Binder variants against F-box/LRR-repeat protein 15

The target is F-box/LRR-repeat protein 15 from Panagrolaimomorpha.

Target sequence: MIHSACASRNHSTVSAPELLARIGCEDFKVIDLSELNLYNLPDVILDKSDKIEHLILDENNLTEEFLEDACFPNLKSLSLNSNNIKNIRVLLQFISWKCPKLEFLSLIGNSGWPHPILCNNAKLYQNCVKTVCKFLPKLHFVDSIPTPNFQNSSCHLSECRIA

Starting minibinder sequence: MTEEQKKESKEFIAQYKEAIKELEELLAAADDDTDEDDISLLKKFKDTAEKLLKLLQDGHYTPVFAADADLILRIIYKIINAIRQ

All structures and binding outcomes described here are computed predictions, not laboratory measurements.

Variant 1. F45L replaces a phenylalanine in the binder's second helix that rests against target I117. The variant outperforms the starting design in silico and becomes the current lead. L45 still meets I117, and binder H60 gains a contact with target F141. Leucine may fit this hydrophobic spot more easily than a rigid ring, though the local contacts do not explain the gain.

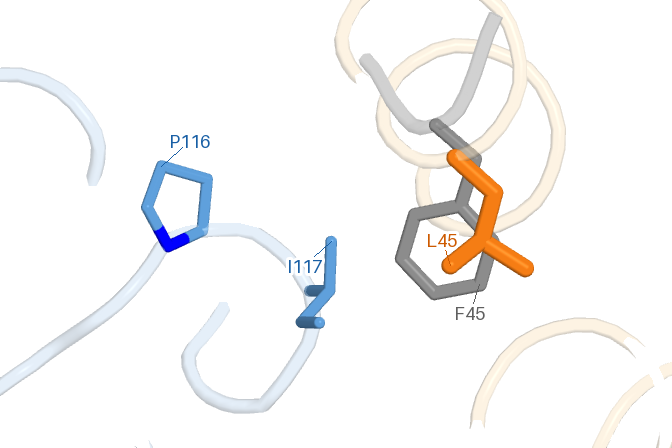
F45L beside target P116 and I117, with the old side chain gray, the new one orange and target residues blue. Each close-up shows one of several predicted models, with close polar atoms joined by dashes; only those that persist from model to model count as bonds in the text.

Variant 2. L55M/V64M/D68L alters binder L55, which touches target P146, and V64, which sits against target I56, S77 and F104. It also replaces D68 in helix 3, which lies near target D58 and hydrogen-bonds to target N81, S106 and S144, including the S144 backbone. This combination underperforms the current lead by a wide margin, and no reliable binding pose is predicted. Leucine's side chain cannot form hydrogen bonds, a plausible cause, but the methionines may contribute.

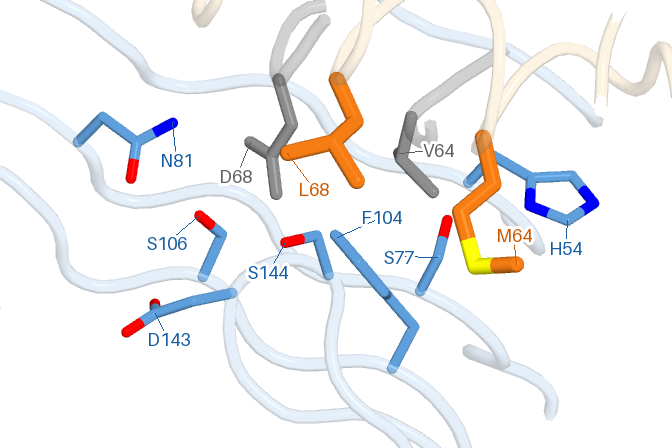
D68L and V64M with target H54, S77, N81, F104, S106, D143 and S144.

Variant 3. S40E puts a negative charge in helix 2, where the binder's serine only grazes target N120. The variant performs about level with the current lead and is not kept. E40 finds no stable partner on the target, which suggests that the added charge has little to work with here.

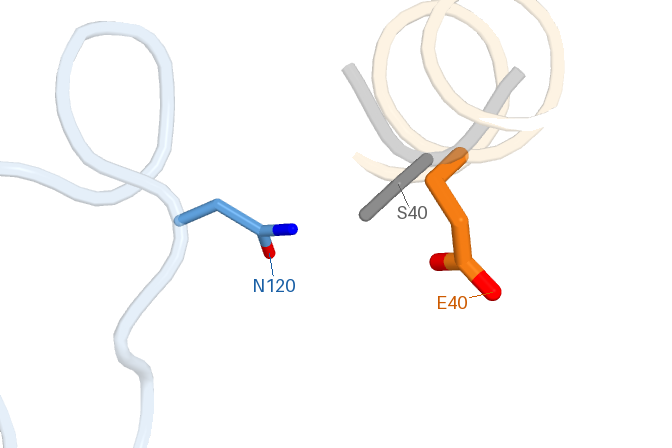
S40E and target N120.

Variant 4. L41F/A67L/D68N enlarges binder L41, which brushes target I117, and A67, which lies against target I56. It also neutralizes the aspartate bonded to target N81, S106 and S144. In silico, the result severely underperforms the current lead. The binder cannot be placed with confidence, so there are no new contacts to interpret. Crowding by the larger side chains and altered hydrogen bonding at position 68 are both possible causes.

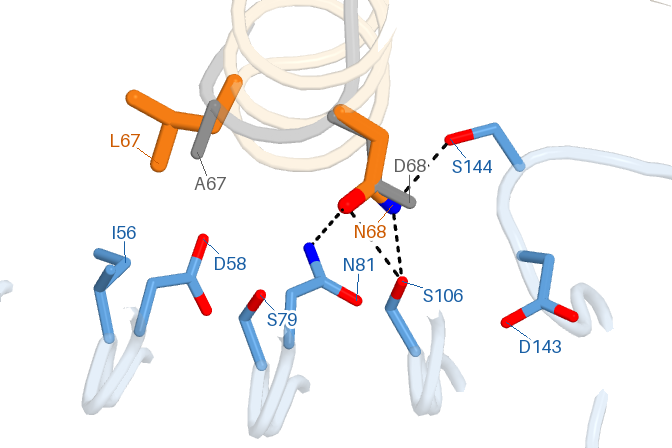
D68N and A67L with target I56, D58, S79, N81, S106, D143 and S144.

Variant 5. D68H changes only the binder aspartate that bonds to target N81, S106 and S144. The variant greatly underperforms the current lead, and its predicted placement is unreliable. This time the loss belongs to a single position. A compact carboxylate accepts hydrogen bonds well from serine and asparagine, and a bulkier, mostly neutral ring probably cannot reproduce that arrangement.

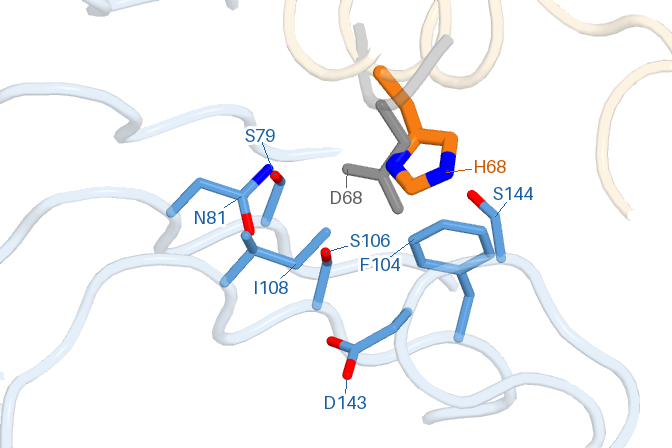
D68H laid onto the earlier design's pose, with target N81, S106, S144 and their neighbors.

Variant 6. I72M exchanges a branched side chain in the binder's third helix, in contact with target I108, for a longer, flexible one. It underperforms in silico, so isoleucine stays. M72 lies against target I117 instead, and binder D68 loses its hydrogen bond to the backbone of target S144. The shape of residue 72 may therefore help position the polar contacts one helical turn away.

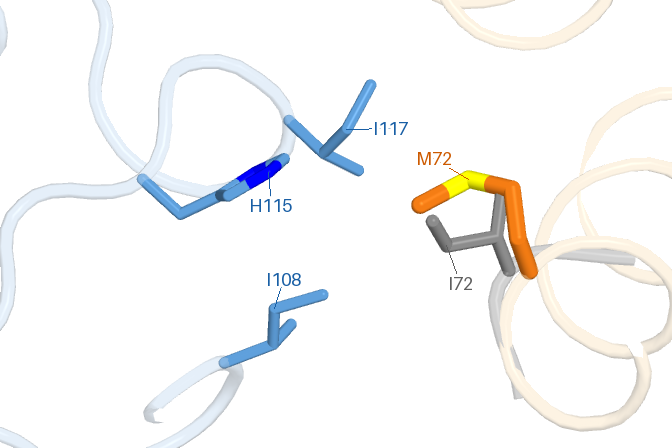
I72M among target I108, H115 and I117.

Variant 7. K44R keeps the positive charge of a helix 2 lysine that hydrogen-bonds to target N120. The variant outperforms the current lead by a large margin and takes its place. R44 retains that bond, adds one to the backbone of target P116, and lies along both residues. Binder T48 also comes into contact with target I117. Arginine's broad, flat guanidinium group probably helps by donating hydrogen bonds in several directions while offering more surface for packing.

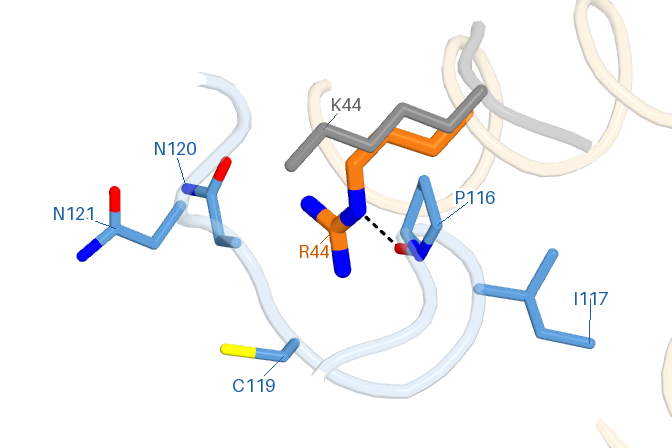
K44R with target P116, I117, C119, N120 and N121.

Variant 8. H60Y places a larger aromatic residue in the binder loop between helices 2 and 3, where histidine touches target F141. The prediction has it underperforming the current lead. Y60 keeps the F141 contact and also reaches target R161, so the contacts do not explain the decline. Touching more of the target need not improve a design.

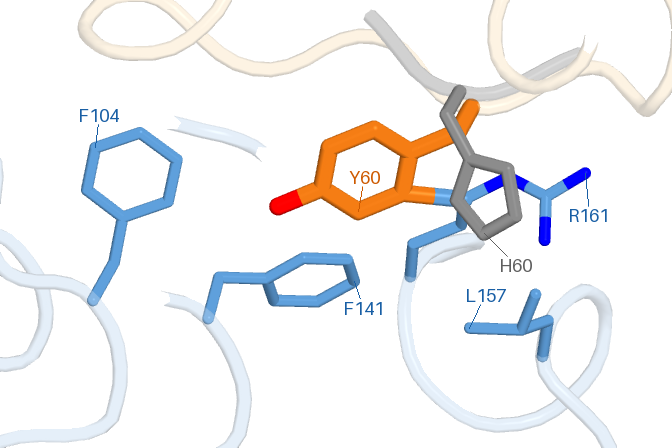
H60Y near target F104, F141, L157 and R161.

Variant 9. I72T shortens the binder isoleucine, which in the current lead meets both target I108 and I117. This variant underperforms heavily in silico. T72 only skims those residues, although binder V64 gains a contact with target S79. Threonine keeps the branching but is smaller and more polar. Together with I72M, this suggests that the site needs both hydrophobic bulk and a suitable shape.

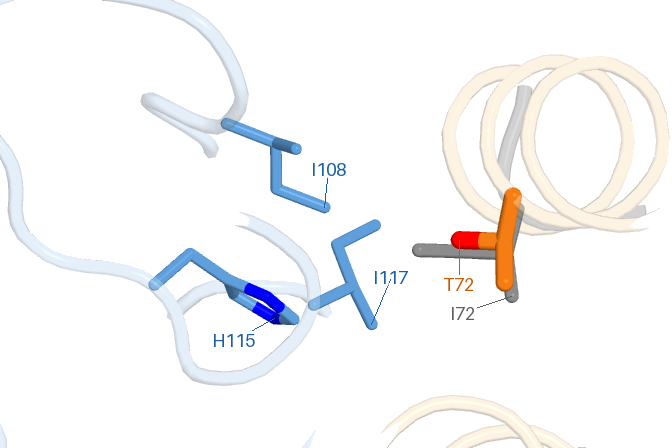
I72T among target I108, H115 and I117.

Variant 10. R44K/L55A/H60S changes the binder residues that contact target P116 and N120, P146, and F141, respectively. The combination greatly underperforms the current lead. K44 keeps only the N120 hydrogen bond, A55 just brushes target S144, and S60 still meets F141. Binder T48 loses target I117, V64 trades target I56 for L78 and S79, P63 gains target H54, and D68 is no longer close to target D58. Undoing K44R probably accounts for some of the loss, but the shares cannot be separated.

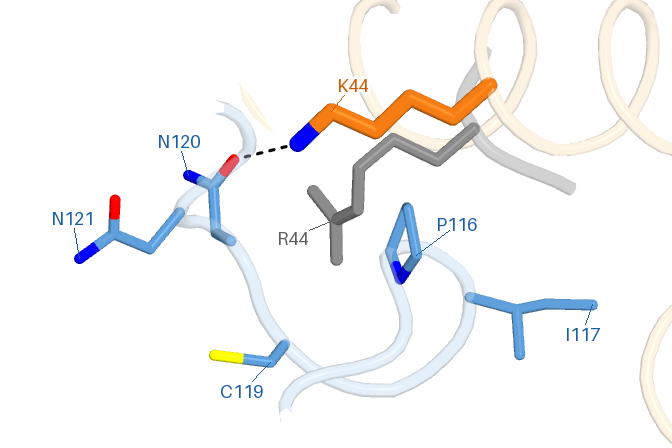
R44K with target P116, I117, C119, N120 and N121.

Variant 11. L52W introduces the largest side chain at a helix 2 position in light contact with target S144 and I145. In silico it underperforms the current lead by a wide margin. W52 presses against S144 but gains no new partner. The indole may be too bulky for the space, although the contacts alone do not account for so large a drop.

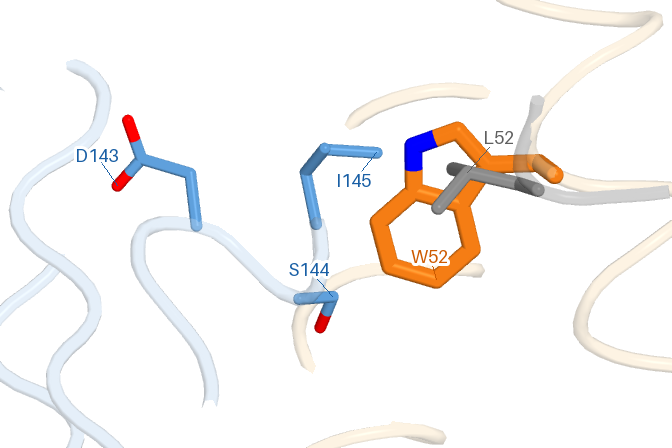
L52W beside target D143, S144 and I145.

Variant 12. T48F/L55K/F65S replaces binder residues that rest on target I117, P146 and S144, respectively. The variant severely underperforms the current lead, and the prediction settles on no dependable pose. Added bulk at 48, a charge beside a nonpolar surface at 55 and lost packing at 65 could each be responsible.

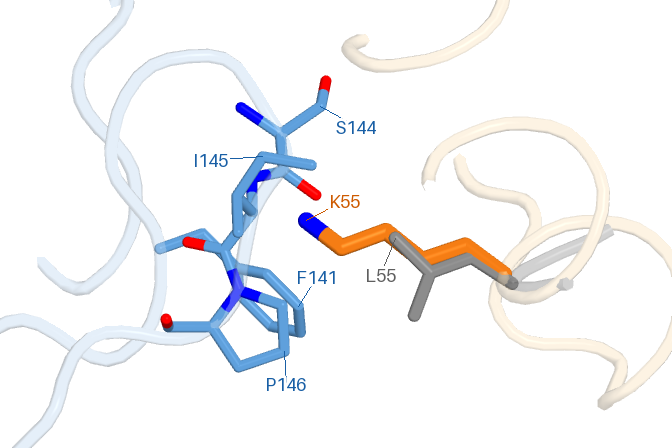
L55K laid onto the earlier design's pose, with target F141, S144, I145 and P146.

Variant 13. K54N/L55T/F65I changes binder K54, which has no lasting target contact, along with L55, against target P146, and F65, against target S144. It outperforms the current lead in silico, and all three mutations are carried forward. N54 still has no steady partner. T55 touches target F141 and hydrogen-bonds to the S144 backbone, while I65 meets target F104 as well as S144. Binder T62 replaces V64 against F104, P63 gains target H54, V64 gains target L78, and D68 no longer sits near the like charge of target D58. The new hydrogen bond and rearranged packing may both help, but no single mutation can take the credit.

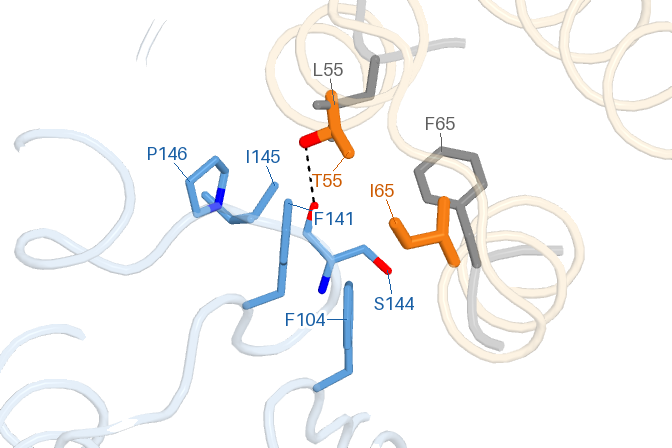
L55T and F65I with target F104, F141, S144, I145 and P146.

Variant 14. S40Y/L45F/H60Y alters binder S40, now hydrogen-bonded to target N120, L45, against target I117, and H60, against target F141 and F150. The result roughly matches the current lead, which stays in place. Y40 leans on N120 without the hydrogen bond, F45 and Y60 keep the same partners, and binder D68 adds contact with target I108. Since F45 and Y60 were each less favorable earlier, Y40 may compensate, or their effects may depend on the surrounding sequence.

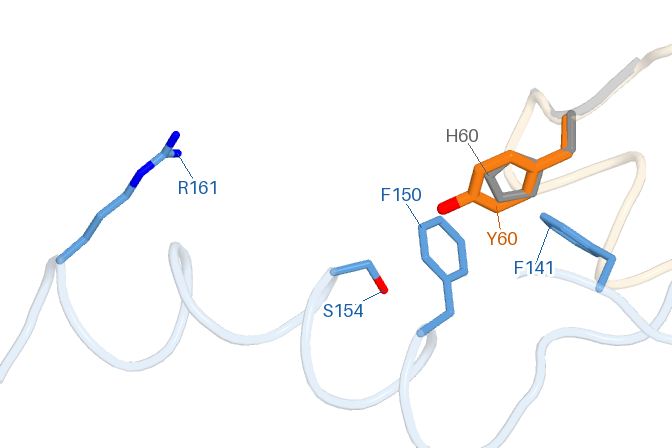
H60Y near target F141, F150, S154 and R161.

Variant 15. T55M/I65Y/D68N replaces three binder residues that meet target S144. T55 also touches target F141, I65 touches target F104, and D68 bonds to target N81 and S106. The variant greatly underperforms the current lead in silico. M55 contacts target F141 and P146, Y65 keeps its partners, and N68 still bonds to N81, S106 and S144. However, neither 55 nor 68 now bonds to the S144 backbone, and the contacts that binder T62, P63 and V64 gained in variant 13 disappear. Losing this hold on the backbone is a plausible cause, though no mutation is isolated.

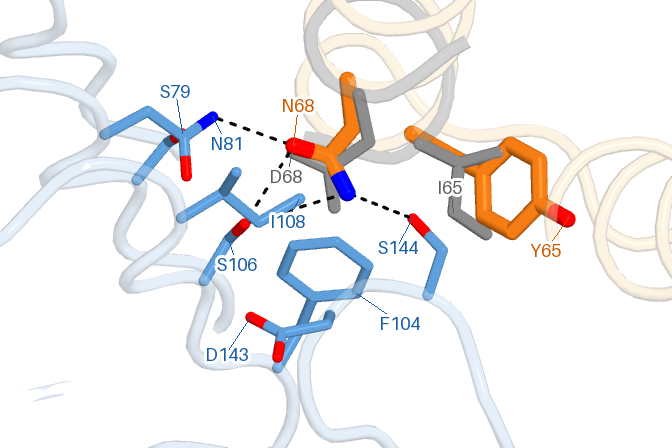
D68N and I65Y with target N81, F104, S106, S144 and their neighbors.

Variant 16. R44T/T55S/D68Y changes binder R44, against target P116 and N120, T55, against target F141 and S144, and D68, bonded to target N81, S106 and S144. It underperforms the current lead by a large margin. T44 touches target P116 and I117 without hydrogen bonding, and S55 keeps the backbone bond but loses F141. Y68 bonds instead to target H115 and the D143 backbone, and lies against target I108, D143 and S144. Binder L71 and I72 both lose I108, and S40 loses its N120 bond. Tyrosine may be displacing its neighbors, while removing the arginine probably adds to the cost.

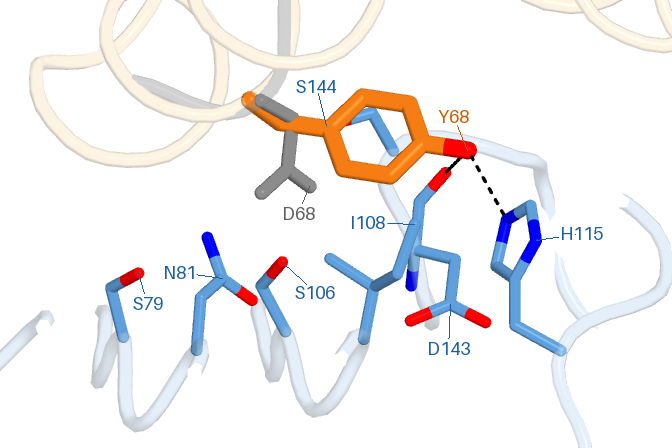
D68Y with target S79, N81, S106, I108, H115, D143 and S144.

The best design overall is variant 13, which carries K44R/F45L/K54N/L55T/F65I and far outperforms the starting design in silico, with a confidently predicted interface.

Final sequence: MTEEQKKESKEFIAQYKEAIKELEELLAAADDDTDEDDISLLKRLKDTAEKLLNTLQDGHYTPVIAADADLILRIIYKIINAIRQ

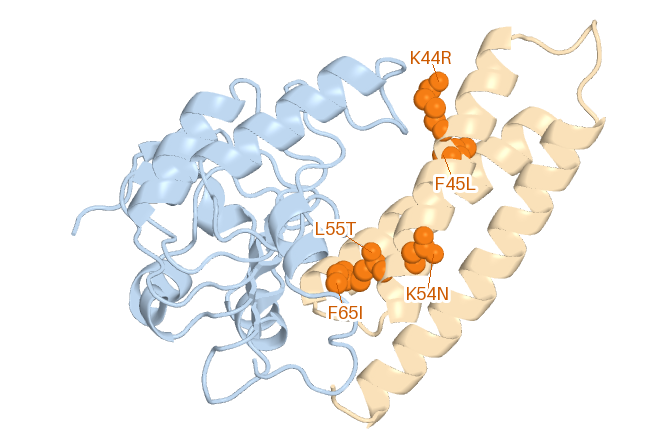
The final complex, with the target pale blue, the binder pale orange and side chains that differ from the start as orange spheres.

The predictions favor a binder that combines well-placed hydrogen bonds with moderately sized hydrophobic side chains. In helix 3, position 68 is best served by aspartate, facing target N81, S106 and S144. Every variant replacing it fares far worse, although only histidine is tested alone. Position 72 favors isoleucine against target I108 over either methionine or threonine. Binder P63, V64, L71 and I75 supply further packing, and R74 forms a salt bridge with target E59, but their individual contributions are untested.

In helix 2, the predictions favor arginine at 44, reaching the target P116 backbone, and leucine at 45 against target I117, at least in the starting background. Threonine at 55 and isoleucine at 65, introduced together with N54, suit the surface around target F104, F141 and S144. Histidine is preferred to tyrosine at loop position 60 when that is the only change. The main things to avoid are tryptophan at 52, a small polar residue at 72, and mutations that give up the hydrogen bonds to the target backbone at P116 or S144.